Substitutions in a minibinder against a DUF192 domain-containing protein

The starting design is a 64-residue minibinder that lays a short strand alongside a strand of its target, a DUF192 domain-containing protein from Pseudomonadota. Nothing here has been measured: the structures and all effects on binding are a model's predictions.

Target sequence: MKKRSSVLRSSIASVLCAAAFSAAAQGGGASLPVAELGAGMYRIEAEVAHTADARQTGLMHRVAMPLHRGMVFVFPEEGAHCMWMRNTHLSLSVAFIDARGKILNIERMAPRTEVNHCAAAPARFALEMNAGWFEERGIAAGALLRGIDRLPAPR

Starting design: QKIIYFSFVGFEPDKKEWEAFARKLLKSKDEKEFEKLVKEFAEKHDLSEEMYKNFLEAMKKLFL

A model of the two together, with the target as the first chain:
Amino acid sequence: MKKRSSVLRSSIASVLCAAAFSAAAQGGGASLPVAELGAGMYRIEAEVAHTADARQTGLMHRVAMPLHRGMVFVFPEEGAHCMWMRNTHLSLSVAFIDARGKILNIERMAPRTEVNHCAAAPARFALEMNAGWFEERGIAAGALLRGIDRLPAPR
Amino acid sequence: QKIIYFSFVGFEPDKKEWEAFARKLLKSKDEKEFEKLVKEFAEKHDLSEEMYKNFLEAMKKLFL
Repeated sequence: MKKRSSVLRSSIASVLCAAAFSAAAQGGGASLPVAELGAGMYRIEAEVAHTADARQTGLMHRVAMPLHRGMVFVFPEEGAHCMWMRNTHLSLSVAFIDARGKILNIERMAPRTEVNHCAAAPARFALEMNAGWFEERGIAAGALLRGIDRLPAPR
Repeated sequence: QKIIYFSFVGFEPDKKEWEAFARKLLKSKDEKEFEKLVKEFAEKHDLSEEMYKNFLEAMKKLFL
């Protein structure tokens, strides 16, 4: 009997390790553009959801997010946009933002809930951060975000 | 008569179709006609029962 088992074991182990890292690297969404935003003295690294598919997926299936990371949604039209936390395991806060970068309202969103969270006035963007991120930093409705004027056009 | 665009997760209607629908809602005579129009629009777009409930709630907040 020829011993081919050692080669198969090495190949299987290498493939499994590579597959596991690739799956972990792509977990919760495709590679999205990242933009730098600013709120007061705080720097934000936001994944940009500017396509319909990216806006629909959002932060679904994510298991963790660093405190300085978030997601900015770029809507096709300024309007009454509503969001929910279906299939979303993170605990999040959302800021709805007008075309000039003014925060309109901020809402906490409990994981895996389907309650509507809507812009209080016509919004062009939404920014999702870890729950409490805005309050803990003294950022409230009326604050201006830096960097939103450089976001890609919605598709 | 300012028409505000609307969307929620998984539902981004065509702008012209939305505007036509929103004008019908603004002209509705009572809540019964309002809810009928919302239901018809939701059915046209194949909204699930759960999505329809969320959509109806949002329409009431936006127009009422």

The backbone of binder Tyr5 and Ser7 hydrogen-bonds to the target strand running from Ala80 to Cys82, while binder Phe6 and Phe8 rest against it. Just beyond, binder Val9 meets target Gln56, Met83 and Trp84. Salt bridges join binder Glu12, Lys15 and Glu50 to target Arg55, Glu77 and Arg86, respectively. Each mutant is made from, and compared with, the best design so far, called the working design.

1. Binder Phe8 lies in the pairing strand, against target Cys82. How does Phe8Met rate as a change to binding? Highly beneficial, by prediction, and it enters the working design. The methionine only grazes target Cys82 and Asn116, and binder Asn54 loses a backbone hydrogen bond to that asparagine, so the contacts do not explain the gain. A slim, flexible side chain may simply fit more easily than a ring.

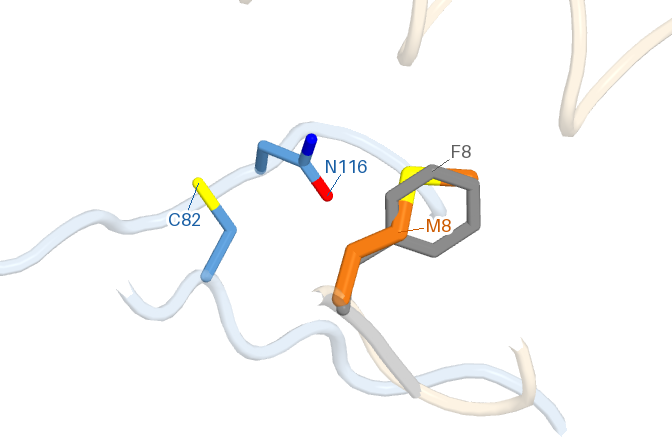
Phe8Met beside target Cys82 and Asn116, with the old side chain in gray, the new one in orange and target residues in blue. Throughout, dashed lines are the polar contacts of just the one model drawn; the discussion ignores those that don't recur across predictions.

2. Binder Glu12, in the loop after the strand, forms a salt bridge with target Arg55. What does Glu12Lys do to affinity? It sharply reduces predicted affinity, so glutamate stays. The mutant cannot be placed reliably on the target, plausibly because an attraction to the arginine has given way to two positive charges facing each other.

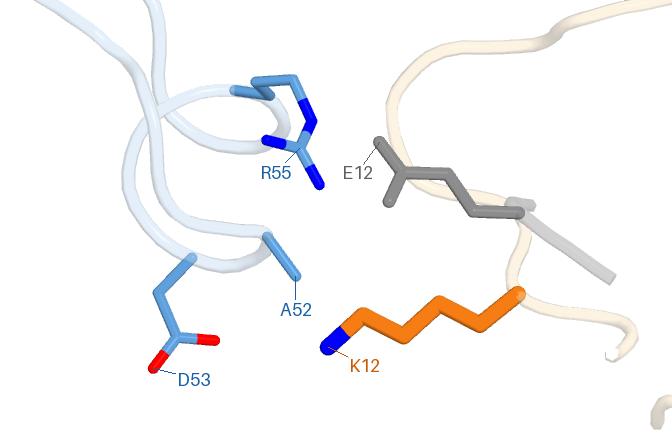
Glu12Lys laid onto the earlier design's pose, with target Ala52, Asp53 and Arg55.

3. Binder Ser7 pairs its backbone with target Ala80 and Cys82 and also hydrogen-bonds to His81. If Ser7His were built, would it outbind the working design? Probably not; it is predicted to fall far short and is set aside. No dependable binding arrangement emerges. The histidine ring may be too bulky for a spot where little serine lets the two backbones draw close.

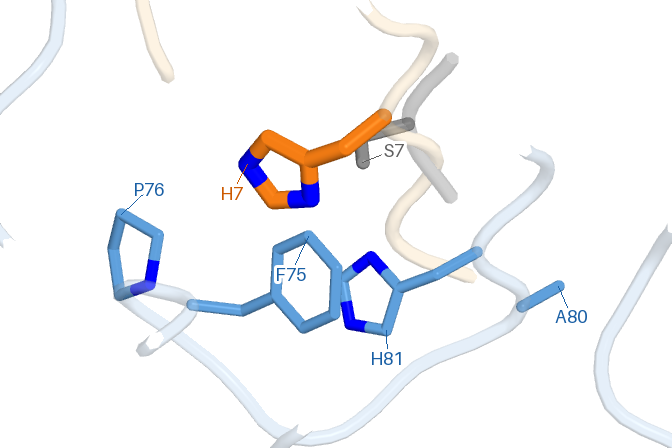
Ser7His with target Phe75, Pro76, Ala80 and His81.

4. Glu12Trp puts a large aromatic group in place of the binder's salt-bridge partner for target Arg55. Is that a help or a hindrance? The model expects a severe hindrance, and glutamate is retained. How this mutant would sit is uncertain. Since neutral tryptophan fares badly as well as positive lysine, losing the acid may be enough to explain both results.

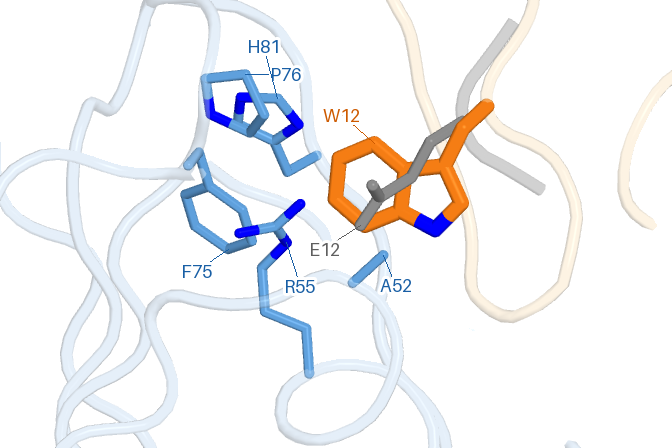
Glu12Trp with target Ala52, Arg55, Phe75, Pro76 and His81.

5. Binder Val9, just past the strand, touches target Gln56, Met83 and Trp84 and shares a backbone hydrogen bond with Cys82. Where does Val9Trp take affinity? Far lower, as computed, so valine remains. Tryptophan keeps the backbone bond, contacts target Gln56, Trp84 and Arg86, and hydrogen-bonds to the Gln56 backbone, but it gives up Met83. Perhaps the broad, rigid ring cannot settle where valine does.

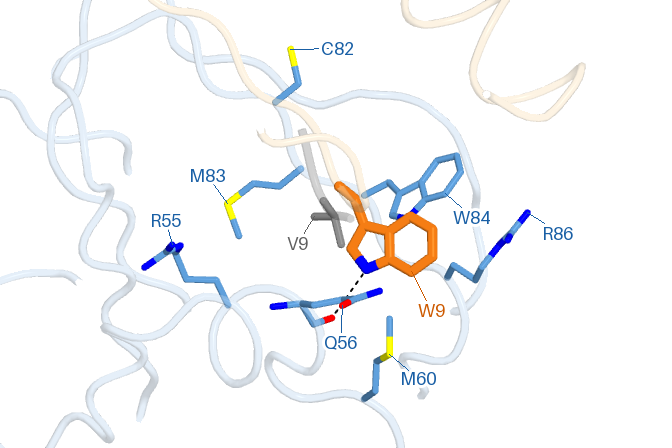
Val9Trp among target Gln56, Cys82, Met83, Trp84 and Arg86.

6. Binder Phe6 extends from the strand to cover target Ala80 and Cys82. Would a Phe6Leu mutant beat the working design? Most likely not; its modelled binding is much poorer, and it is dropped. With no trustworthy placement, there are no new contacts to inspect. Leucine is hydrophobic too, which suggests that the size or flat shape of the ring matters here.

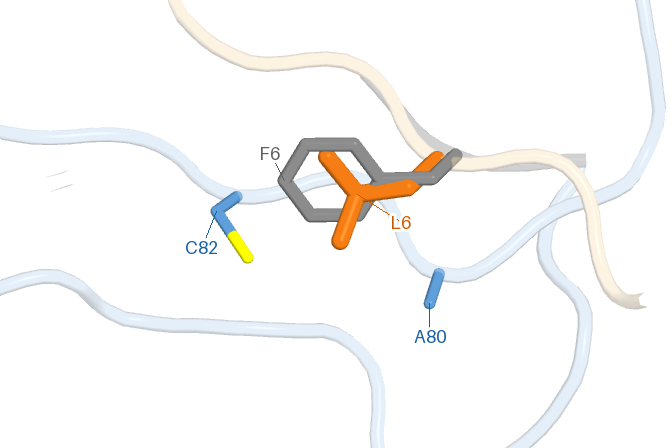
Phe6Leu beside target Ala80 and Cys82.

7. Binder Met8 makes only glancing contact with target Cys82 and Asn116. How should Met8Ile be judged? As very harmful to predicted binding, which leaves methionine in place. Isoleucine does sit against target Cys82, so closer contact there is no guarantee of improvement. Its branch next to the backbone may be harder to accommodate than methionine's unbranched chain.

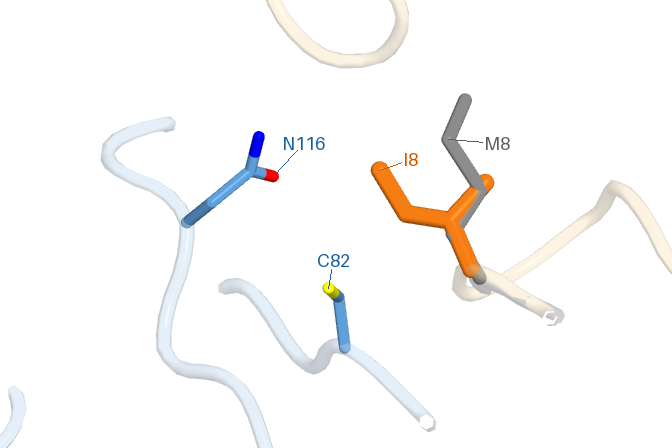
Met8Ile beside target Cys82 and Asn116.

8. Binder Gly10, in the loop, just brushes target Gln56. What effect does Gly10Ala have on affinity? It lowers the predicted affinity, and glycine is kept. Alanine makes fuller contact with Gln56, so the cost probably lies elsewhere. Glycine can adopt backbone angles that other residues find strained, and the loop may depend on that freedom.

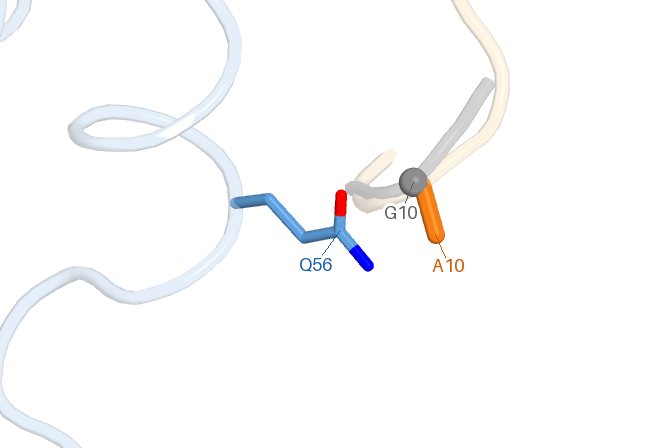
Gly10Ala next to target Gln56.

9. Met8Tyr brings an aromatic ring back to the binder strand, where methionine skims target Cys82 and Asn116. Once made, would this mutant bind better than the working design? Probably not; it is expected to trail by a wide margin and is not adopted. The model finds no convincing way to seat it. Taken with the original phenylalanine, this suggests that rings suit the position poorly.

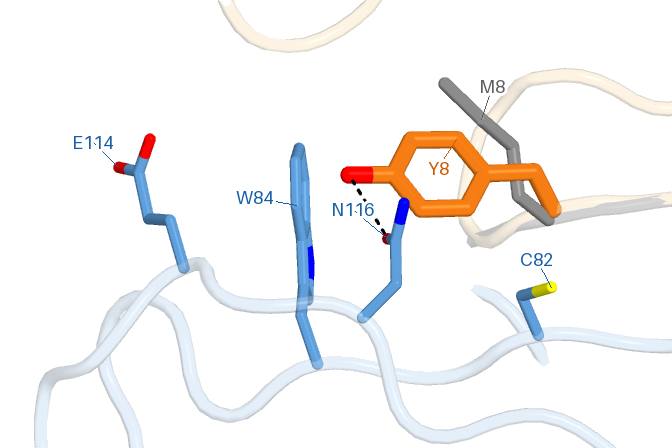
Met8Tyr with target Cys82, Trp84, Glu114 and Asn116.

10. In the working design, Glu50 on the binder's third helix no longer bridges to target Arg86, but still lies against target Glu114, another acid. How does Glu50Thr rate? Beneficial, the model predicts, and it is carried forward together with Phe8Met. Threonine keeps the contact with Glu114 but carries no charge, so relief of repulsion is the likely reason.

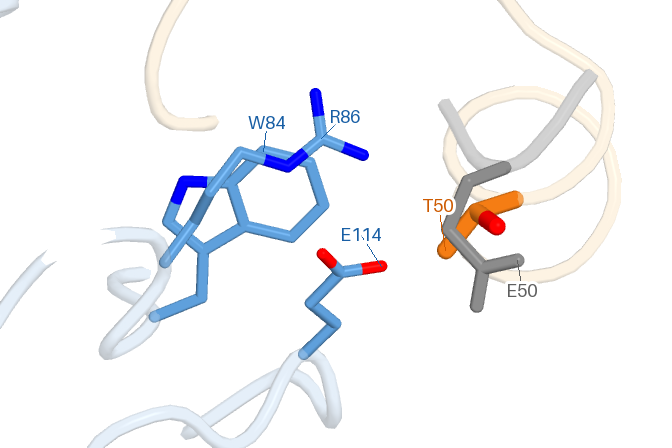
Glu50Thr with target Trp84, Arg86 and Glu114.

11. Phe6Val puts a small, branched side chain where the binder's ring meets target Ala80 and Cys82. What happens to affinity? It is predicted to fall steeply, so phenylalanine stays. Valine scarcely reaches Ala80 and misses Cys82. Binder Ile4 also loses target Pro122, and binder Ser7 loses its backbone hydrogen bond with target Ala80. The ring seems to help hold this whole stretch in position.

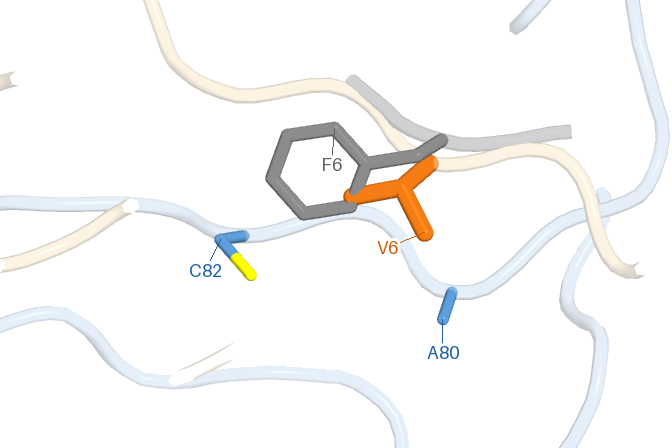
Phe6Val beside target Ala80 and Cys82.

12. Binder Met8 now rests against target Cys82 in the working design. Would Met8Leu improve on its binding? Probably not; the prediction is weaker, and methionine remains. Leucine also touches Cys82, and binder Asn54 regains its backbone hydrogen bond to target Asn116, so the contacts leave the loss unexplained. The penalty is milder than isoleucine's, perhaps because leucine branches farther from the backbone.

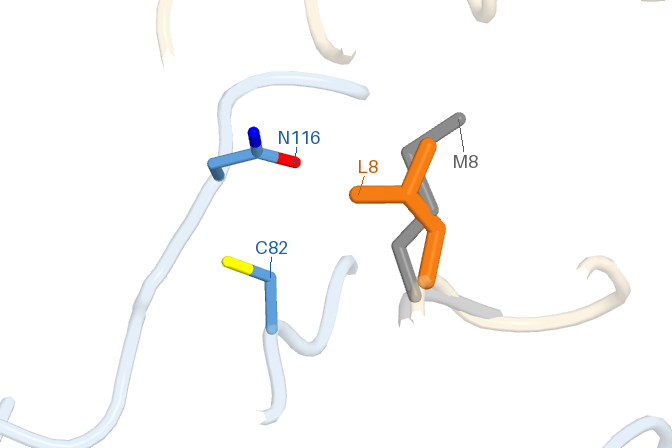
Met8Leu beside target Cys82 and Asn116.

13. Binder Met51, on the third helix, leans on target Trp84. Is Met51Leu good, bad or neutral for binding? Bad, according to the model, and it is left behind. Leucine still meets Trp84, so no lost contact accounts for the result. Methionine's longer, sulfur-containing chain may follow the aromatic surface more closely.

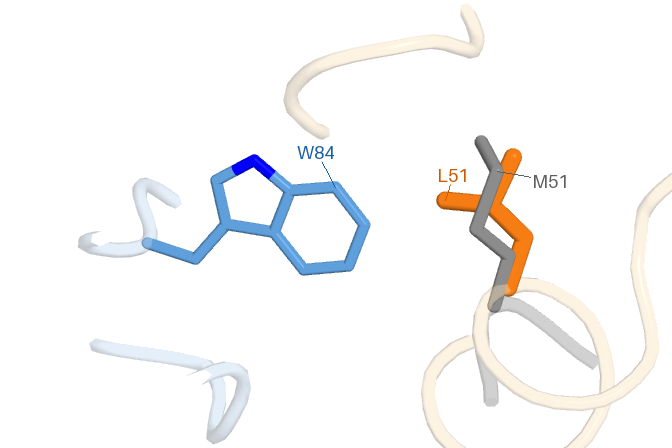
Met51Leu next to target Trp84.

14. Phe6Arg replaces the binder ring over target Ala80 and Cys82 with a long, positively charged side chain. Which way does affinity move? Sharply down, in the prediction, and the working design is unchanged. No reliable bound structure is found. Arginine probably gives up the ring's snug fit while bringing a charge to a nonpolar patch.

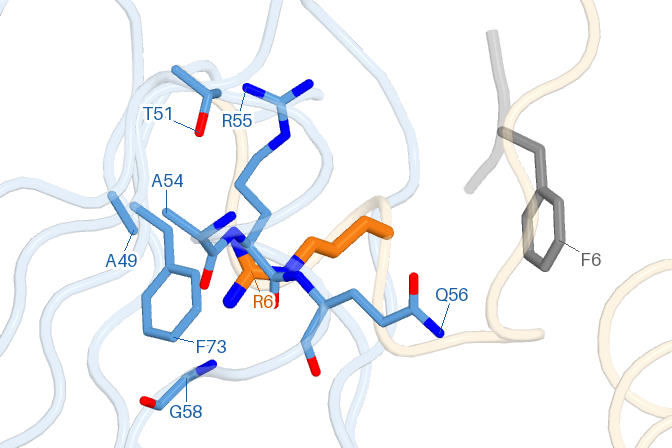
Phe6Arg laid onto the earlier design's pose, with target residues including Ala54, Arg55, Gln56 and Phe73.

15. Binder Tyr5, just before the strand, lies against target Glu77 and His81 and pairs its backbone with Ala80. If Tyr5Leu were made, would it surpass the working design? Most likely not; its computed binding is far weaker, so tyrosine is retained. Leucine preserves the backbone bond and the Glu77 contact but loses His81, and binder Met8 comes away from target Cys82. Tyrosine's ring may steady the strand by resting on the histidine.

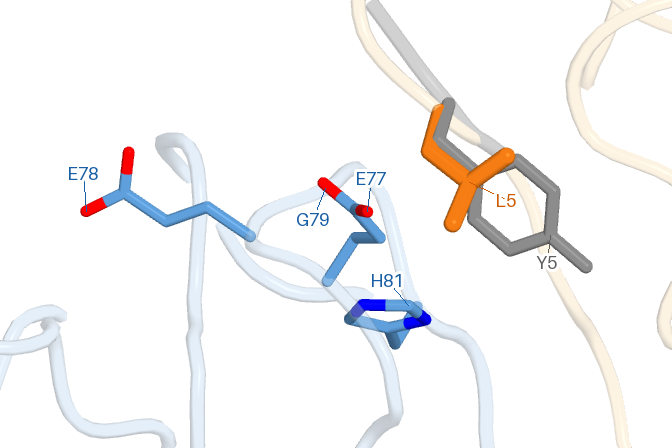
Tyr5Leu with target Glu77, Glu78, Gly79 and His81.

16. Val9Arg introduces a long, charged side chain where the binder's valine meets target Gln56, Met83 and Trp84. How does it rate for binding? About neutral, by prediction, so valine stays. Arginine keeps the backbone bond with target Cys82 and the contacts with Met83 and Trp84. It adds hydrogen bonds to the target backbone at Arg55, Gln56, Thr57 and Trp84, and a salt bridge with Glu128. The cost of stripping water from the charge and fixing a flexible chain may cancel those gains.

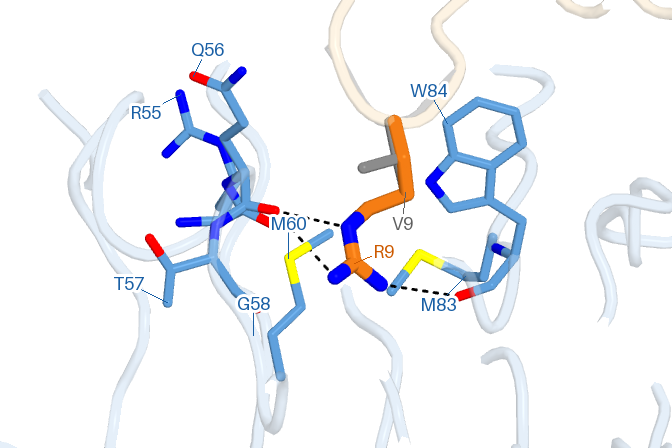
Val9Arg among target Arg55, Gln56, Thr57, Met83 and Trp84.

The best design overall carries Phe8Met and Glu50Thr. It is predicted to bind far better than the starting design, and its interface is modelled with confidence.

Final design: QKIIYFSMVGFEPDKKEWEAFARKLLKSKDEKEFEKLVKEFAEKHDLSETMYKNFLEAMKKLFL

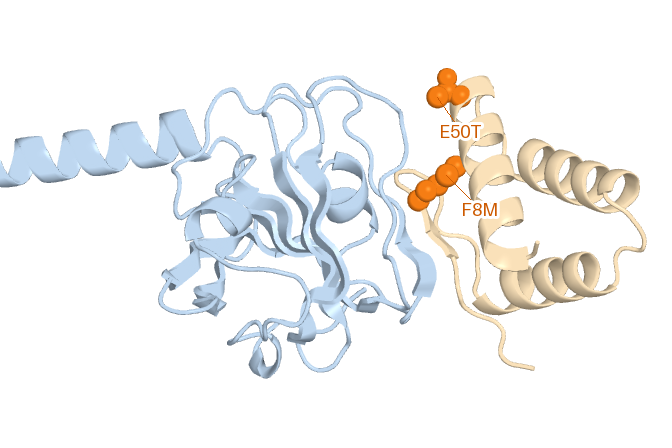
The whole final complex, with the target in pale blue, the binder in pale orange and the side chains that differ from the start as orange spheres.

For this target, the predictions favor a binder strand that pairs with the backbone of target Ala80 and Cys82, supported by closely fitted side chains. They favor aromatic rings at binder Tyr5, against target Glu77 and His81, and at binder Phe6, over target Ala80 and Cys82. Position 7 does better with small, polar serine than with histidine, and position 8 does better with flexible methionine than with any ring or branched chain tried. In the binder loop, position 9 accepts valine or arginine, both of which reach target Met83 and Trp84, position 10 prefers glycine to alanine, and position 12 favors an acid facing target Arg55. On the third helix, the preferred residues are neutral Thr50 beside target Glu114 and Met51 against target Trp84.

The same predictions argue against replacing the rings at binder positions 5 and 6, putting rings at 7, 8 or 9, removing the acid at 12, or setting a negative charge beside target Glu114. Extra contacts alone do not ensure better predicted binding here, where shape and charge appear to count for more.